# A minibinder and a ParB-like nuclease, side chain by side chain

The starting design is an 85-residue minibinder that rests two helices and a loop against its target, a ParB-like nuclease from Pseudomonadota. Nothing here is measured: every structure and outcome is a computed prediction.

Target: MSTPPLISSQRYLNRDVIAKKVAKFKVFVVRTIDLEMRGKLYRIILDGHHNLAAARLIGAEPTWKGPPPKLERLMKGMTTERFAAFMINNLTDSDWYFHDTGQVVEELLAPQL

Starting design: SKLTLEQLIQEAADFLDVLKDYLGYPAEVANVLKSLVKKLKKGASAQTIINDIEEFKKNNKLSYASIKDLDIIIDLTKKYIKDHQ

Here is the predicted structure of the unmutated complex.
């Protein structure tokens, strides 16, 4: 029923890239995937962080797209647990955080090794 | 799932290769997995796969994320060995 919370592991964005997108574009594509990780369902931003930021700056609704077909096919041949383990550990520049609040998703913090 | 170890490693390699285009995933893990698939095609054992990953981790400066991903592959391979005893 409810939409899964939107999360990301990319906090660094280039302000000049965002400004250029705002100046040039009216359509802002954001790709996401819904994935159960450690017992909870999340909506993960795969691509389009600058597009999302640009859309929000001008009050436009982004164009939401799902995962590419190759990724969907691979997911069908893999357990959710295997897929989630790879996704949880694939950080861009920060720990996983709730996009709306900026708060860290604490149950997804990577274990210390 | 009834996948062979070769198929499991190939699927993981393909997945990580696709993921690098979206989340900035390090390409080095996908490349290592592709080389391991070649070894499996030449008859390498599952234990050889584990040993090769451990050697790679020991001999290279790897990001935390890369180490974690290689450890997941080790764990998957160990489970494969156990399930096929």
């Amino acid at each position: 029923m409810s939409t899964p919370p939107l999360i990301s592991s990319q906090r660094y964005l280039n302000r000049d890239v965002i400004a250029k997108k705002v100046a040039k574009f009216k359509v802002f594509v954001v790709r996401t995937i819904d994935l159960e990780m450690r017992g909870k369902l999340y909506r993960i931003i795969l691509d389009g962080h600058h597009n999302l930021a640009a859309a929000r700056l001008i009050g436009a609704e982004p164009t939401w797209k799902g995962p590419p077909p190759k990724l969907e096919r691979l997911m069908k041949g893999m357990t959710t647990e295997r897929f989630a383990a790879f996704m949880i550990n694939n950080l861009t520049d920060s720990d996983w955080y709730f996009h709306d609040t900026g708060q860290v998703v604490e149950e997804l913090l990577a274990p210390q090794l | 799932s009834k996948l062979t170890l070769e198929q499991l490693i190939q699927e993981a390699a393909d997945f990580l290769d696709v993921l690098k285009d979206y989340l900035g995933y390090p390409a080095e893990v996908a490349n290592v997995l592709k080389s391991l698939v070649k070894k499996l095609k030449k008859g390498a054992s599952a234990q050889t796969i584990i040993n090769d990953i451990e050697e790679f981790k020991k001999n290279n400066k790897l990001s935390y994320a890369s180490i974690k991903d290689l450890d997941i592959i080790i764990d998957l391979t160990k489970k494969y060995i156990k399930d096929h005893q």

The binder's helix 1 lies along a hydrophobic patch formed by the target's Leu71, Met78, Phe83, Phe86 and Met87. The loop that follows reaches the target's Asn90 and Thr92, while helix 4 meets its Arg82, Ala85, Phe86, Asn89 and Asn90. Each candidate is made from, and compared with, the best design so far, called the reference.

## The loop and the middle of helix 1

The first candidate tests Y25T, and the predicted result is a gain in binding. In the binder's loop, tyrosine simply leans on the target's Asn90, whereas threonine also hydrogen-bonds to it. The loop's backbone trades a hydrogen bond with the target's Thr92 for one with Leu91, suggesting that the smaller residue lets it settle differently. This becomes the reference.

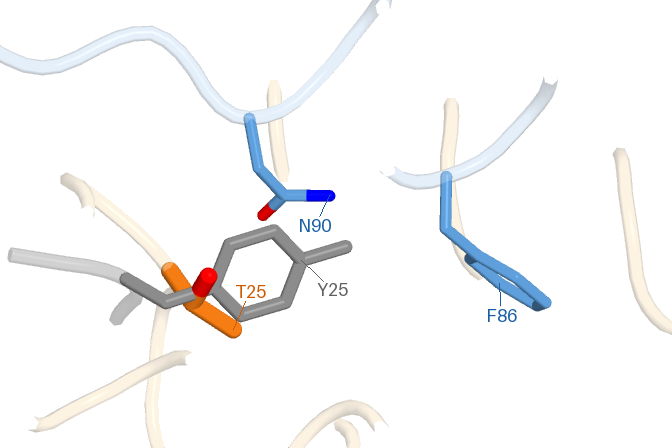
Y25T beside the target's Phe86 and Asn90, with the old side chain gray, the new one orange and target residues blue. These views use one predicted model apiece and draw its polar contacts as dashes; only those that persist from model to model count as bonds in the text.

The E11N candidate loses predicted affinity. Glutamate on helix 1 lies against the target's Met78, but asparagine, a carbon shorter, only grazes Leu74 and Gly77. The lost reach may be the cost, and Glu11 stays.

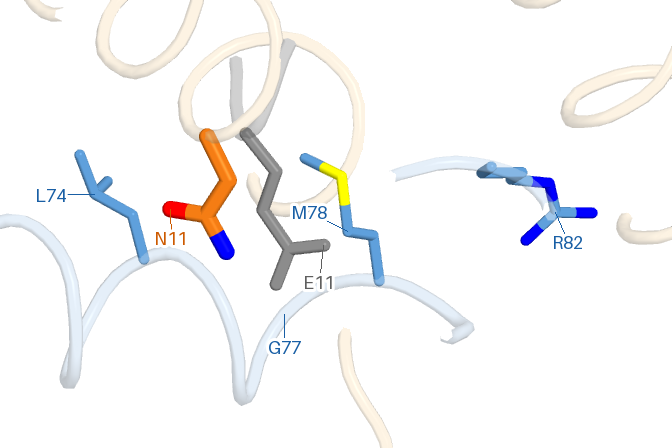
E11N near the target's Leu74, Gly77, Met78 and Arg82.

In the model, F15L seems to bind more strongly than the reference. At this helix 1 position, leucine keeps the ring's contacts with the target's Phe83 and Phe86 and exchanges Leu71 and Met87 for Leu74 and Met78. A compact aliphatic group probably fits more easily among these bulky residues. Leu15 is carried forward.

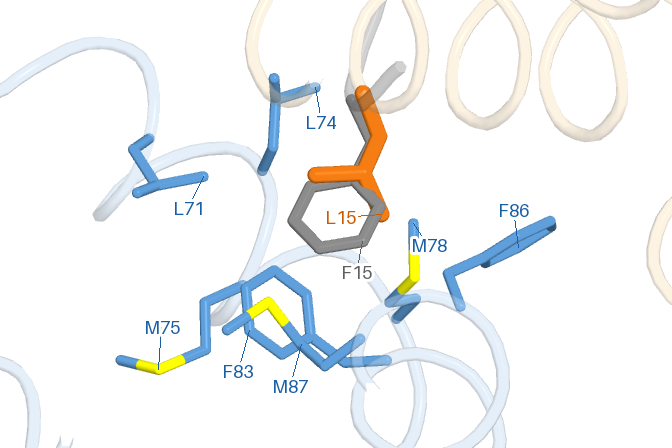
F15L among the target's Leu71, Leu74, Met78, Phe83, Phe86 and Met87.

For E11Q, computed binding comes out level with the reference. Glutamate here only brushes the target's Leu74, Gly77 and Met78, while glutamine hydrogen-bonds to the Gly77 backbone. Together with E11N, this suggests that length matters more than charge at this stage. Glu11 is retained.

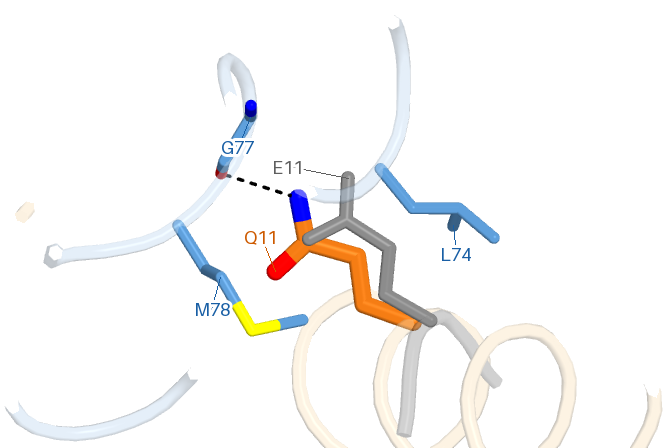
E11Q beside the target's Leu74, Gly77 and Met78.

The L15Y candidate is predicted to lose affinity. Tyrosine keeps the target's Met78 and Phe83 and reaches Leu71, but gives up Leu74 and Phe86. A rigid ring with a polar tip may suit this greasy patch poorly, and leucine stays.

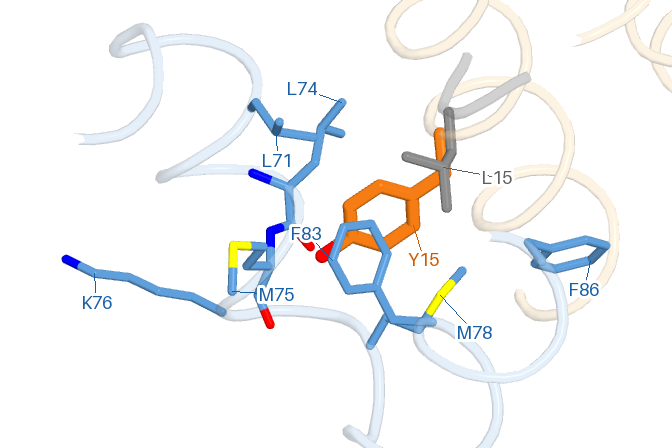
L15Y among the target's Leu71, Leu74, Met78, Phe83 and Phe86.

L15W appears to bind less strongly in the prediction. Tryptophan touches all of leucine's partners plus the target's Leu71 and Met87, yet the binder's Leu23 loses the target's Trp96. The bulk may disturb the fit elsewhere, and the substitution is dropped.

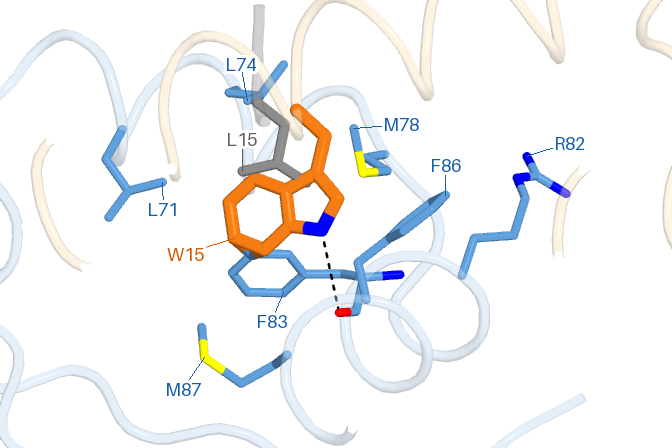
L15W among the target's Leu71, Leu74, Met78, Phe83, Phe86 and Met87.

## The loop against the target's Asn90

With T25V, the modelled result is parity with the reference. Both side chains rest against the target's Asn90, and threonine shows no hydrogen bond to it in this reference. Valine has nearly the same shape, so size may count for more than the hydroxyl. Thr25 remains.

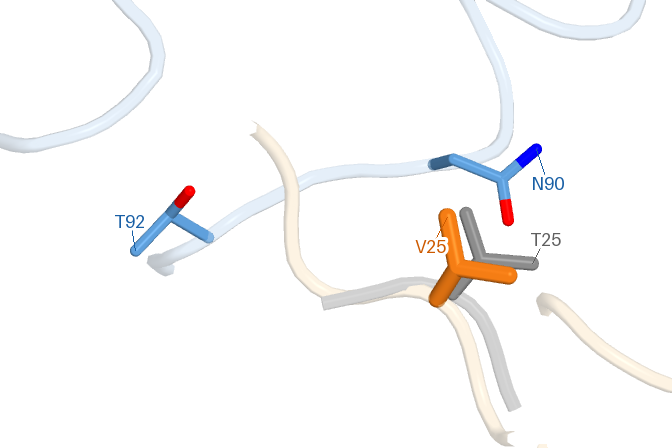
T25V beside the target's Asn90 and Thr92.

The T25F candidate loses a great deal of predicted affinity. The ring extends beyond the target's Asn90 to Met87 and Leu91, while the binder's Leu23 swaps the target's Trp96 for Leu46. A large residue seems to rearrange the loop unfavorably, and the reference stands.

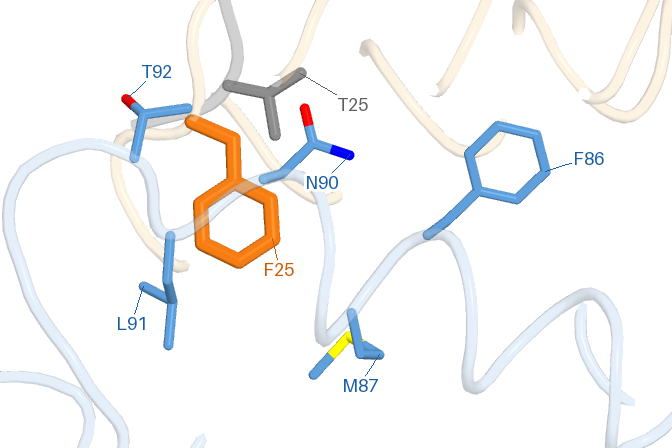
T25F near the target's Met87, Asn90 and Leu91.

L23M seems, by computation, to bind more strongly. Leucine in the loop touches the target's Met87, Asn90, Leu91 and Trp96, of which methionine keeps Asn90 and Trp96. Elsewhere, the binder's Glu11 gains a salt bridge to the target's Arg82, and the binder's Lys68 a hydrogen bond to the target's Asn89. Methionine's flexibility may help both helices seat themselves. This is the new reference.

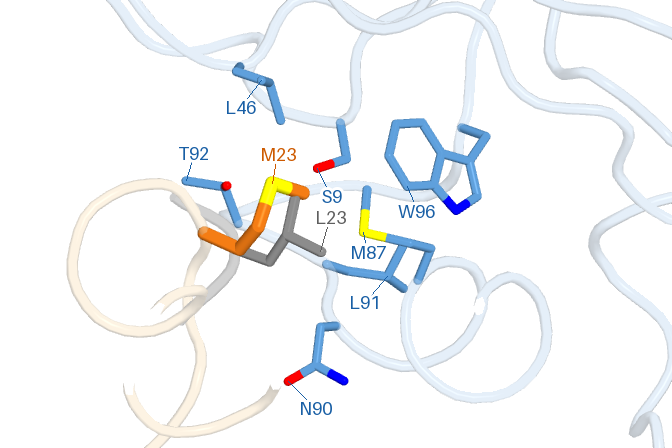
L23M among the target's Met87, Asn90, Leu91 and Trp96.

## Helix 4

I72F and I73V are examined together, and the prediction is a gain in binding. The binder's Phe72 keeps isoleucine's contacts with the target's Ala85 and Phe86 and adds Arg82, whose long side chain offers a good surface for a ring. The binder's Val73 touches the target's Phe86 as isoleucine does. Neither substitution can be credited alone, and both are carried forward.

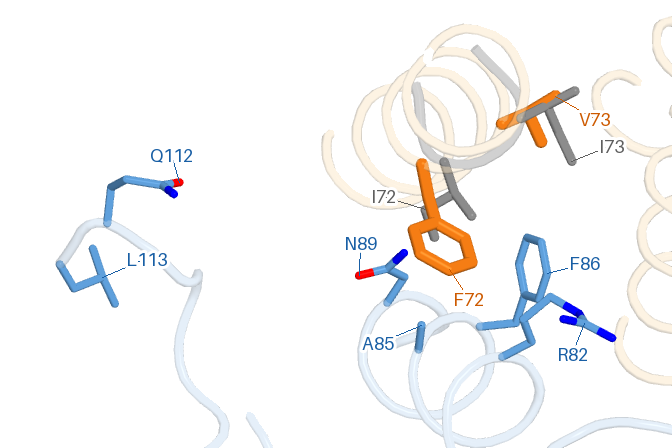
I72F and I73V against the target's Arg82, Ala85, Phe86 and Asn89.

The A65L candidate suffers a large loss of modelled affinity. Alanine just skims the target's Asn89, Asn90 and Leu91, while leucine presses against Leu91 and Asp93. Hydrogen bonds vanish between the binder's Gly24 and the target's Thr92, and between the binder's Lys68 and Asp69 and the target's Asn89. Leucine probably acts as a wedge, and Ala65 stays.

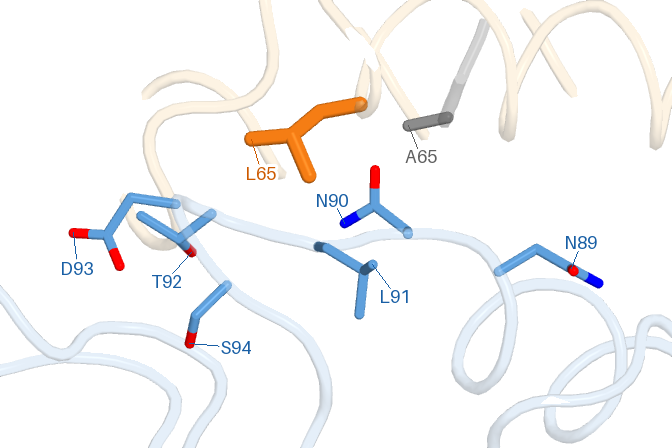
A65L beside the target's Asn89, Asn90, Leu91 and Asp93.

## Helix 1 and its flanking loops

D14E is predicted to bind far less strongly than the reference. Aspartate on helix 1 makes only glancing contact with the target's Leu74, and with glutamate the binder cannot be placed reliably. The contacts do not explain so large an effect. Asp14 is kept.

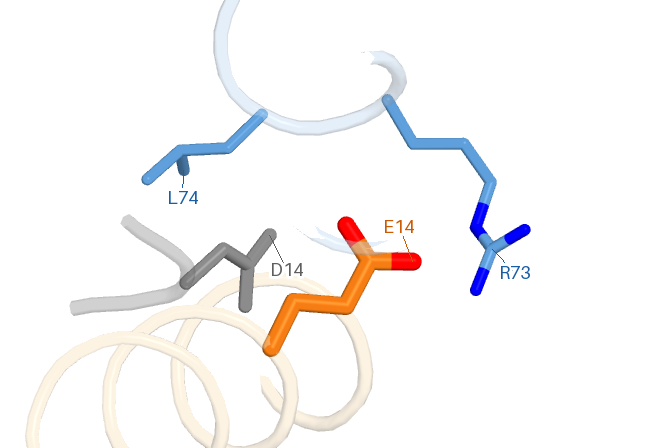
D14E near the target's Arg73 and Leu74.

L15W is examined on the current reference, and the computed result is a loss. Compared with leucine, tryptophan drops the target's Met78 and adds Leu74, Met87 and a hydrogen bond to Asn90. However, the binder's Leu8, Leu16 and Leu19 lose the target's Arg82, Phe86 and Leu71, respectively. The ring apparently gains contacts at its neighbors' expense, and Leu15 stays.

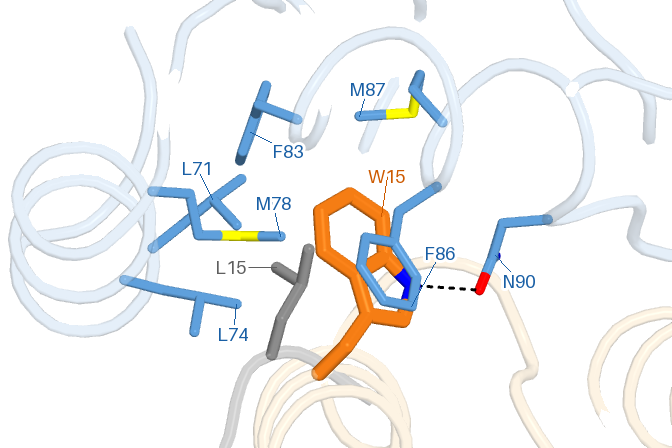
L15W among the target's Leu74, Met78, Phe83, Phe86, Met87 and Asn90.

The A12I candidate loses predicted affinity sharply. Alanine sits against the target's Phe86, but isoleucine finds no stable partner and the binder shifts, separating its Leu8 and Glu11 from the target's Arg82. There seems to be room for little more than a methyl group, and Ala12 remains.

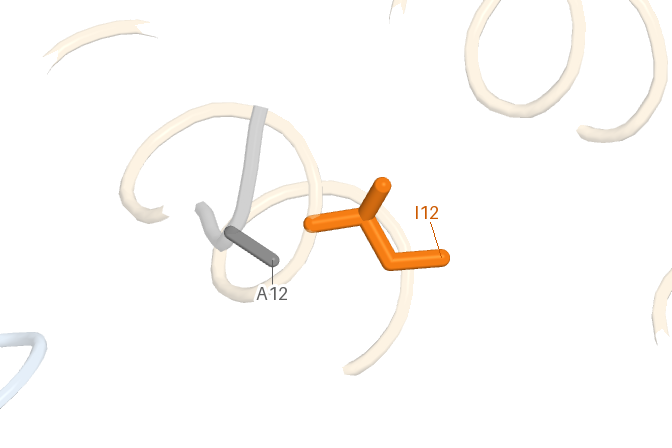
A12I, with the old binder laid onto the new pose and no target residue close enough to draw.

Together, L15F and L16T seem to bind less strongly in the model. Phenylalanine trades the target's Met78 for Leu74, Met87 and Asn90, while the small, polar threonine loses leucine's hold on Phe86. Either substitution could be responsible, and neither is kept.

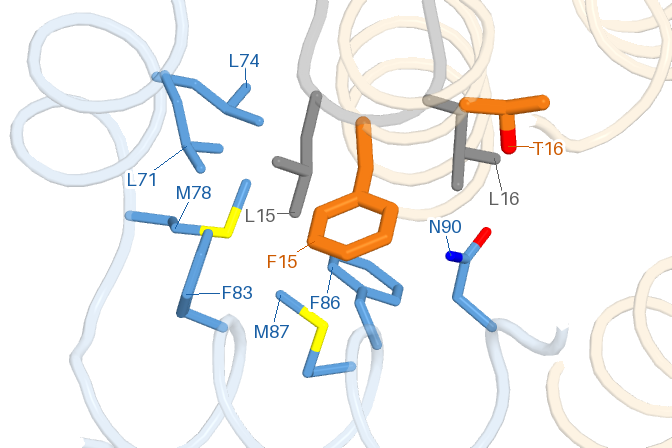
L15F and L16T near the target's Leu74, Met78, Phe83, Phe86, Met87 and Asn90.

For T25I, the result is a large loss in computed binding. In this reference threonine hydrogen-bonds to the target's Asn90, whereas isoleucine only brushes Asn90 and Leu91, and the binder's Ala12 loses the target's Phe86. Since valine is tolerated on an earlier reference, extra bulk may matter alongside the missing hydroxyl. Thr25 stays.

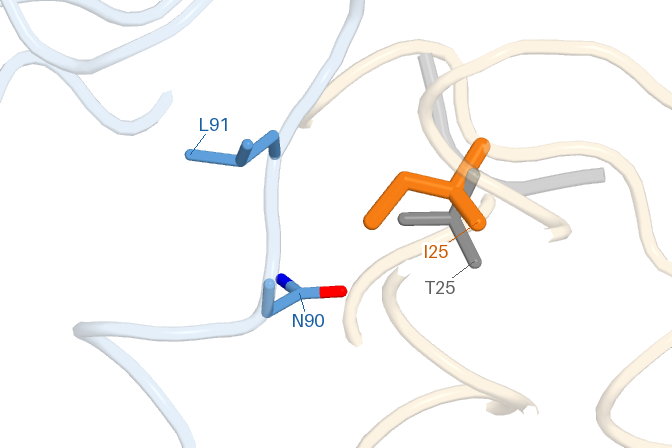
T25I beside the target's Asn90 and Leu91, with the old binder laid onto the new pose.

The L16E candidate is expected to lose much of its affinity. Leucine covers the target's Phe86, but glutamate lies against Leu91 as the binder shifts, and the loop's hydrogen bonds to the target's Thr92 and Asn90 break. Burying a charge against an aromatic ring is probably too costly. The reference is unchanged.

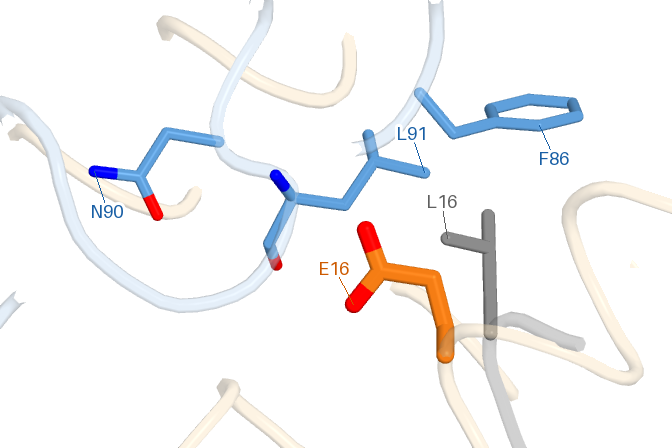
L16E near the target's Phe86, Asn90 and Leu91.

L3E appears to bind far less strongly in the prediction. Near the binder's N-terminus, leucine hardly reaches the target's Arg82, while glutamate forms a salt bridge with it. The binder's Gly24 loses its hydrogen bond to the target's Thr92, but the contacts do not readily explain the size of the drop. Leu3 is retained.

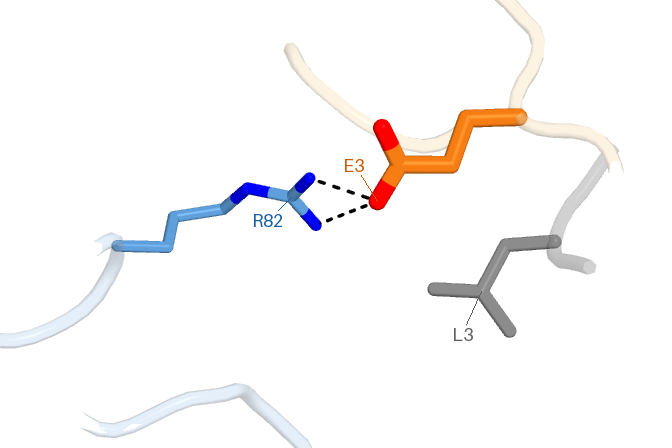
L3E beside the target's Arg82.

## The whole interface

The best design carries F15L, L23M, Y25T, I72F and I73V. It is predicted to bind far better than the start, and its interface is modelled with confidence.

Final design: SKLTLEQLIQEAADLLDVLKDYMGTPAEVANVLKSLVKKLKKGASAQTIINDIEEFKKNNKLSYASIKDLDFVIDLTKKYIKDHQ

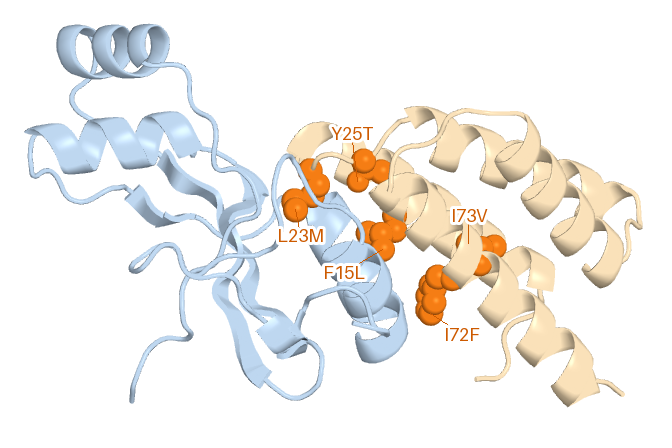
The final complex, with the target pale blue, the binder pale orange and side chains that differ from the start as orange spheres.

The predictions favor a closely fitted hydrophobic surface around the target's Phe86, built from the binder's small Ala12, aliphatic Leu15 and Leu16, and the Phe72 and Val73 pair. The binder's Val18 and Leu19, never varied, extend that surface to the target's Leu71. Beside the target's Met78 and Arg82, binder position 11 does best with a long polar side chain such as glutamate.

In the binder's loop, they favor flexible methionine at 23 and a small residue, threonine or valine, at 25. In the best design, the binder's Gly24, Thr25, Lys68 and Asp69 form the hydrogen bonds to the target's Asn89, Asn90 and Thr92.

They disfavor aromatic rings at binder positions 15 and 25, added bulk at 12, 25 and 65, and glutamate at 3, 14 and 16. Against this target, a side chain that touches more is often predicted to bind worse when its neighbors lose their own contacts.